# Mutating a nanobody against a LeuA allosteric domain protein

The starting design is a 126-residue nanobody with no reliably modelled position on its target, a 2-isopropylmalate synthase LeuA allosteric (dimerisation) domain-containing protein from Actinomycetota. All structures and binding effects here are predicted from modelled interfaces rather than measured.

Target sequence: MFERPAIISIEESAAEDHTRVAITLSWHDERYRGEAVGLSDPALRPRLVGEATLRAVEQVAHNRIRLRLGAVATTDLGPSQVAMAQVELDGDNGPFVGSALLKDRDASAATVRAVLDAINRRLEQVL

Starting nanobody: QVQLQESGGGLVQAGGSLRLSCAASGSSFSIYVVGWYRQAPGKEREFVAGIISGGITSYADSVKGRFTISRDNAKNTVYLQMNSLKPEDTAVYYCAVGIFYFTSSGGLEGQYPAYWGQGTQVTVSS

Numbering is sequential along each chain. Each round mutates the best nanobody so far, the parent sequence.

Round 1. F29G in CDR1 and I99S in CDR3 remove hydrophobic side chains whose contacts are unknown. Predicted binding drops, so the parent sequence stays. The variant has no dependable pose either, leaving the cause unexplained.

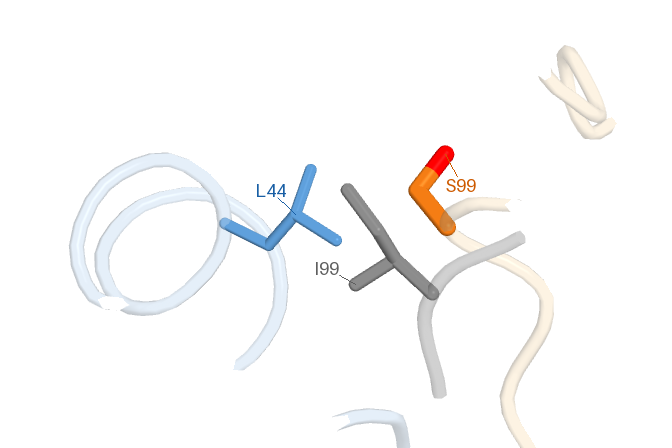
I99S near target L44, with the old binder laid onto the new pose (old side chain gray, new orange, target residues blue). Each close-up shows one of several predicted models, with close polar atoms joined by dashes; some don't hold up in repeat predictions, and the text doesn't count them.

Round 2. G54D in CDR2 and I99V again change residues without assignable contacts. This variant is predicted to bind more strongly, and it becomes the parent sequence. A pose emerges: D54 forms a salt bridge with target R20, and V99 nestles against the target helix at L44, R47 and L48. Charge pairing, a better fit for the smaller valine, or both could be responsible.

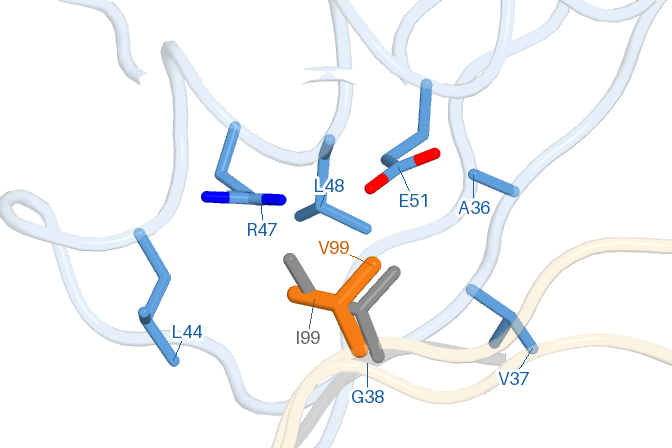
I99V with target A36, V37, G38, L44, R47, L48 and E51.

Round 3. D54Y replaces the partner of target R20, while F102Y adds a hydroxyl to a residue lying along target E35, A36 and V37, backbone-bonded to E35. The nanobody is now predicted to bind less readily, and neither mutation stays. Its placement becomes uncertain; lost charge or a poorly accommodated hydroxyl may be why.

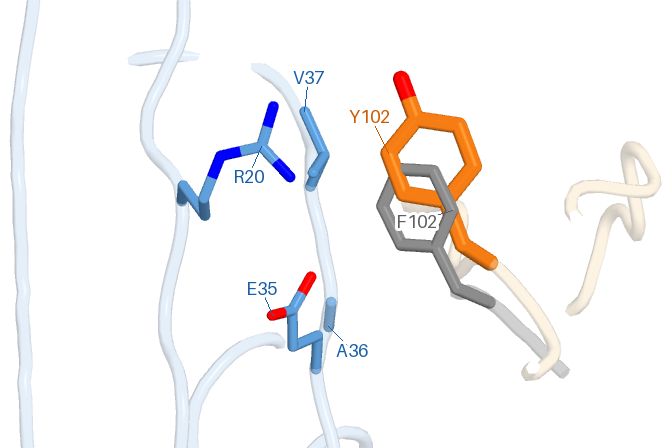
F102Y with target R20, E35, A36 and V37.

Round 4. S30V and Y32E alter CDR1, where S30 meets target D17, and Y32 rests on target H18 and V37 and hydrogen-bonds to R20. Modelled binding falls, and the pair is dropped. No clear pose remains. Glutamate may give up aromatic packing while bringing negative charge near target D17.

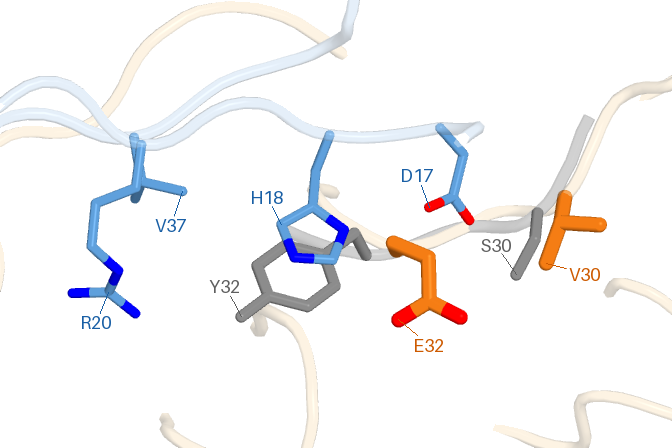
Y32E and S30V with target D17, H18, R20 and V37.

Round 5. F29I and S30R change residues touching target L39 and D17, respectively. The variant is expected to bind more weakly than the parent sequence, which stands. Arginine could in principle pair with that aspartate, but no reliable pose supports this. Its bulk, or the missing phenylalanine ring, may be the cost.

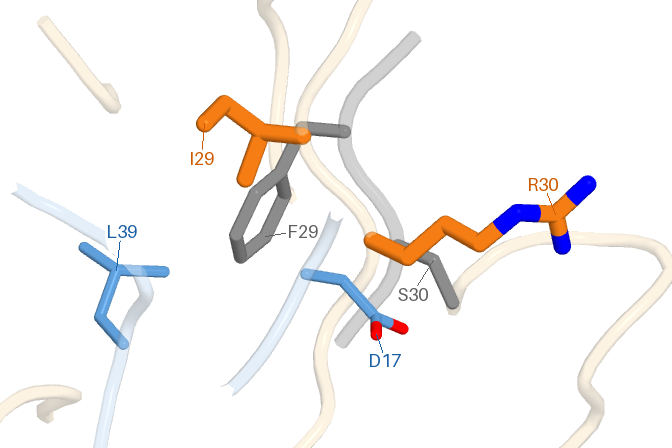
S30R and F29I with target D17 and L39.

Round 6. S28A trims a serine that grazes target E16, and D54N neutralizes the partner of target R20. The nanobody is now predicted to bind less readily, so both are discarded. The pose is unresolved. Asparagine preserves aspartate's size, which suggests charge matters at this stage, although S28A may contribute.

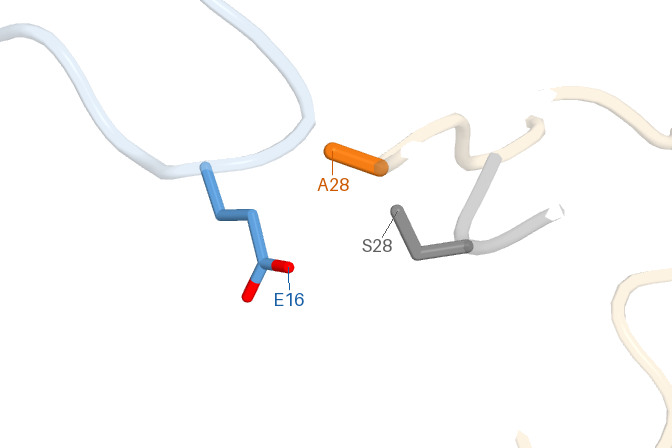
S28A with target E16.

Round 7. S30H places a ring at the contact with target D17, and V99I restores isoleucine where valine meets target L44, R47 and L48. Computed binding drops, and the parent sequence is kept. As with the starting isoleucine, no firm pose appears. The extra carbon may crowd the helix, though histidine could also be responsible.

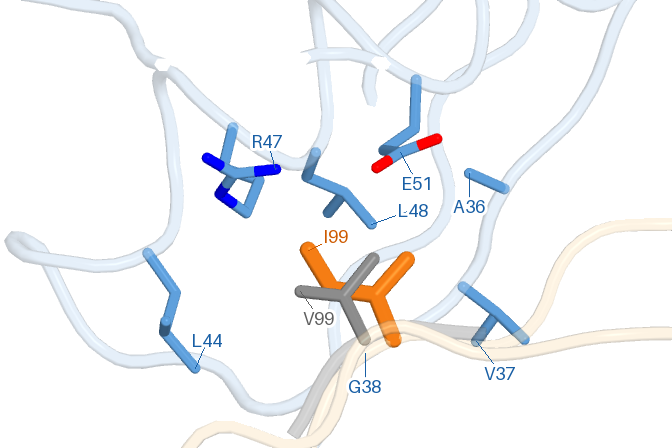
V99I with target A36, V37, G38, L44, R47, L48 and E51.

Round 8. Y32L removes the tyrosine contacting target H18, V37 and R20; Y115N removes one that leans on target L39 and hydrogen-bonds to D41. This variant is expected to bind far more weakly and is set aside. It cannot be placed reliably. The shorter replacements probably cannot match tyrosine's combination of broad surface and far-reaching hydroxyl.

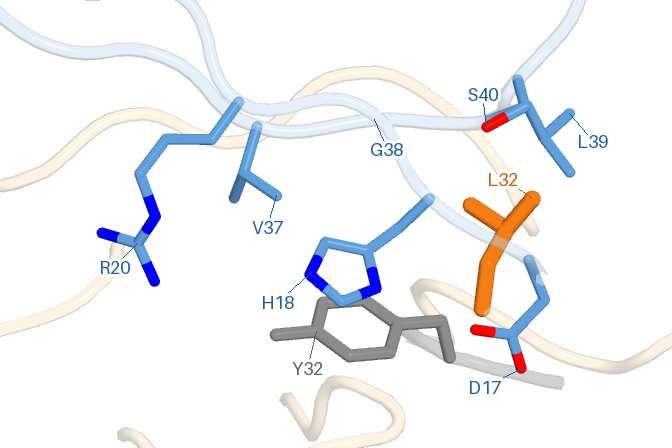
Y32L with target D17, H18, R20 and V37 through S40.

Round 9. G98N and F100V change CDR3 residues whose backbones hydrogen-bond to those of target L39 and V37, respectively. The nanobody is now predicted to bind much less readily, and neither is retained. Its position becomes indefinite. Side chains can influence backbone pairing: asparagine may not fit where glycine does, and valine may support the loop less well.

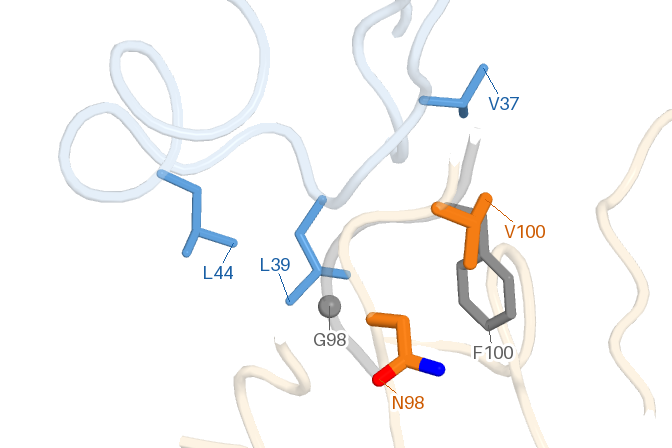
F100V and G98N with target V37, L39 and L44.

Round 10. Y101E replaces a ring lying against target A36, E51 and R55, while Y115H alters the contact with target L39 and D41. Predicted binding falls sharply, leaving the parent sequence in place. There is no trustworthy pose, but glutamate may be repelled by target E51, and histidine may fall short of target D41.

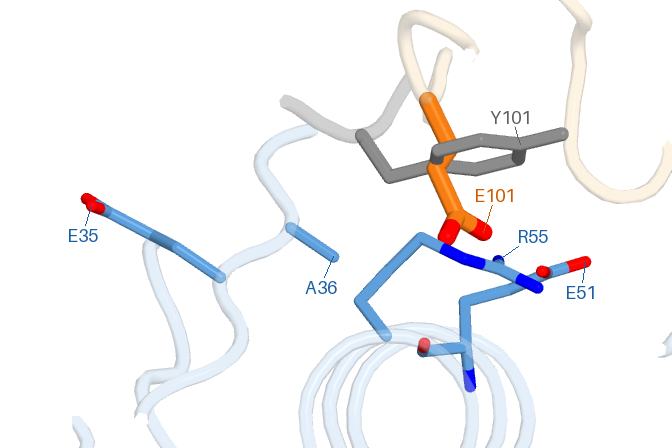
Y101E with target E35, A36, E51 and R55, the variant laid onto the earlier design's pose.

Round 11. F100L changes the backbone partner of target V37, and Y101R puts a positive charge where tyrosine meets target A36, E51 and R55. Weaker binding is expected, and the variant is dropped. Its contacts are uncertain. Neither charge has helped at binder position 101, hinting that the ring matters, though neither is tested alone.

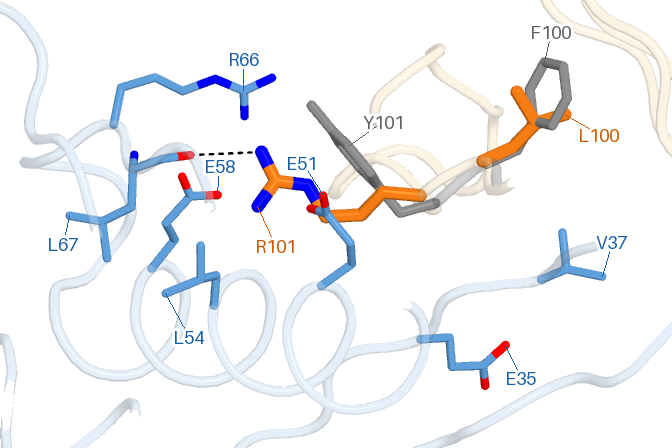
Y101R and F100L with target residues including E35, V37, E51, E58 and R66.

Round 12. S28I replaces the serine brushing target E16, and Y112F takes the hydroxyl off a ring resting on target L44 and R47. The nanobody is now predicted to bind far more readily, and both mutations carry forward. F112 keeps those partners, while I28 finds no steady one. Elsewhere, binder Y101 gains a hydrogen bond to target R66, F102 meets target R20, and Y32 reaches target D17 but loses its bond to R20. Binder S30 and V33 release target D17 and G38. The interface may be resettling favorably, though these contacts do not clearly explain so large a gain.

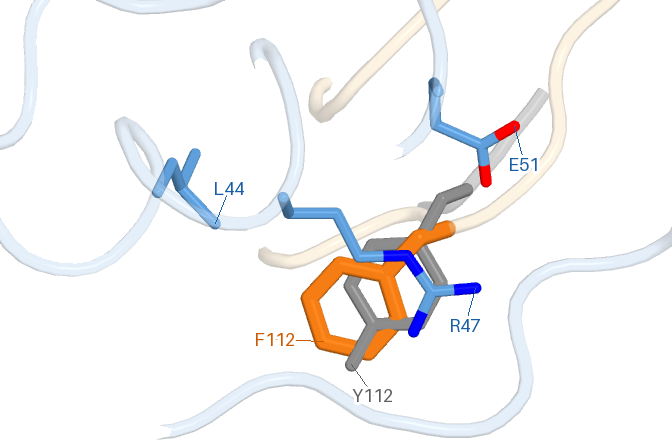
Y112F with target L44, R47 and E51.

Round 13. S104T adds a methyl to a serine skimming target Q59 and N63, and Q111Y enlarges a residue against target E51. Modelled binding drops steeply, so the parent sequence holds. No convincing pose survives, perhaps because this part of CDR3 has little room for extra bulk.

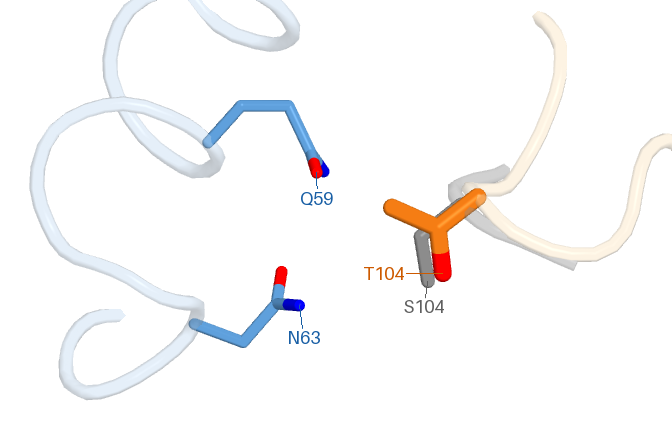
S104T with target Q59 and N63.

Round 14. I31T in CDR1 and G107E in CDR3 change residues with no consistent target contact. The variant is expected to bind more strongly, and it becomes the parent sequence. T31 just grazes target D17, and E107 has no steady partner. Binder I28, S30 and V33 pick up target D41, D17 and G38, respectively. Meanwhile Y32 leaves target D17, V99 leaves target E51, and D54 loses its salt bridge to target R20. The benefit is probably indirect, perhaps through loop conformation.

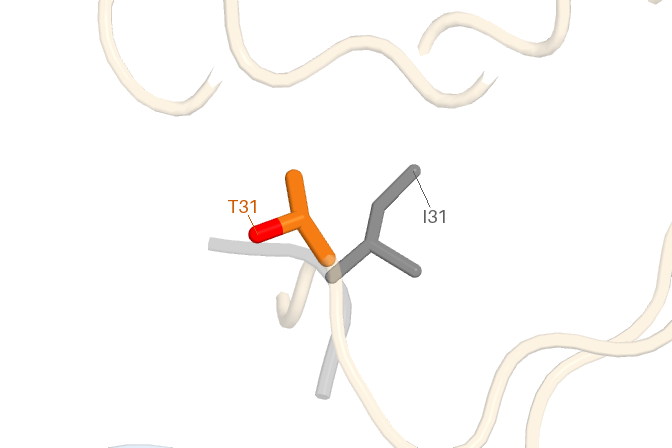
I31T, with no target residue close enough to be drawn.

Round 15. F100I and F102Y change the backbone partners of target V37 and E35; F102 also lies against both. The nanobody is predicted to bind much less readily, and the pair is rejected. With the pose in doubt, I can only infer that branching at 100 or a hydroxyl at 102 disturbs the strand pairing.

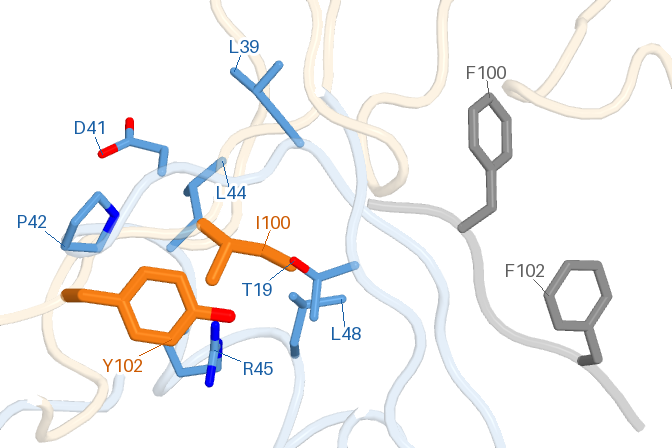
F102Y and F100I with target residues including L39, D41, L44 and L48, the variant laid onto the earlier design's pose.

The best design comes from round 14 and carries S28I, I31T, G54D, I99V, G107E and Y112F. It has a confidently modelled interface and far better predicted binding than the start.

Final nanobody: QVQLQESGGGLVQAGGSLRLSCAASGSIFSTYVVGWYRQAPGKEREFVAGIISDGITSYADSVKGRFTISRDNAKNTVYLQMNSLKPEDTAVYYCAVGVFYFTSSGELEGQFPAYWGQGTQVTVSS

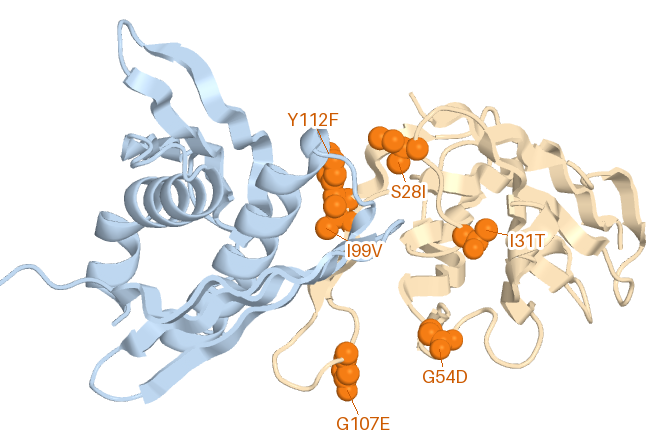
The final complex, with the target pale blue, the binder pale orange and side chains that differ from the start as orange spheres.

The predictions favor a CDR3 that pairs with the target's strand, with binder G98, F100 and F102 bonding backbone to backbone with target L39, V37 and E35. Against the target helix they favor a compact valine at 99, on R47 and L48, and aromatic rings at 101, on E51 and R55, and at 112, on R47. Binder Y115 supplies both packing on target L39 and a hydrogen bond to D41.

Around this core, the binder's small polar S30 and S104 hydrogen-bond to target D17 and Q59, and its acidic E109 pairs with target R55, though close to the like-charged E58. In CDR1, aromatic Y32 covers target H18, while hydrophobic I28 and V33 meet target L39. The salt bridge from binder D54 appears dispensable in the final design.

Because mutations come in pairs, individual effects remain inferences. Still, the predictions favor keeping glycine at 98 and phenylalanine at 100 and 102, and they argue against enlarging 30, 99, 104 or 111 or replacing the tyrosines at 32, 101 and 115.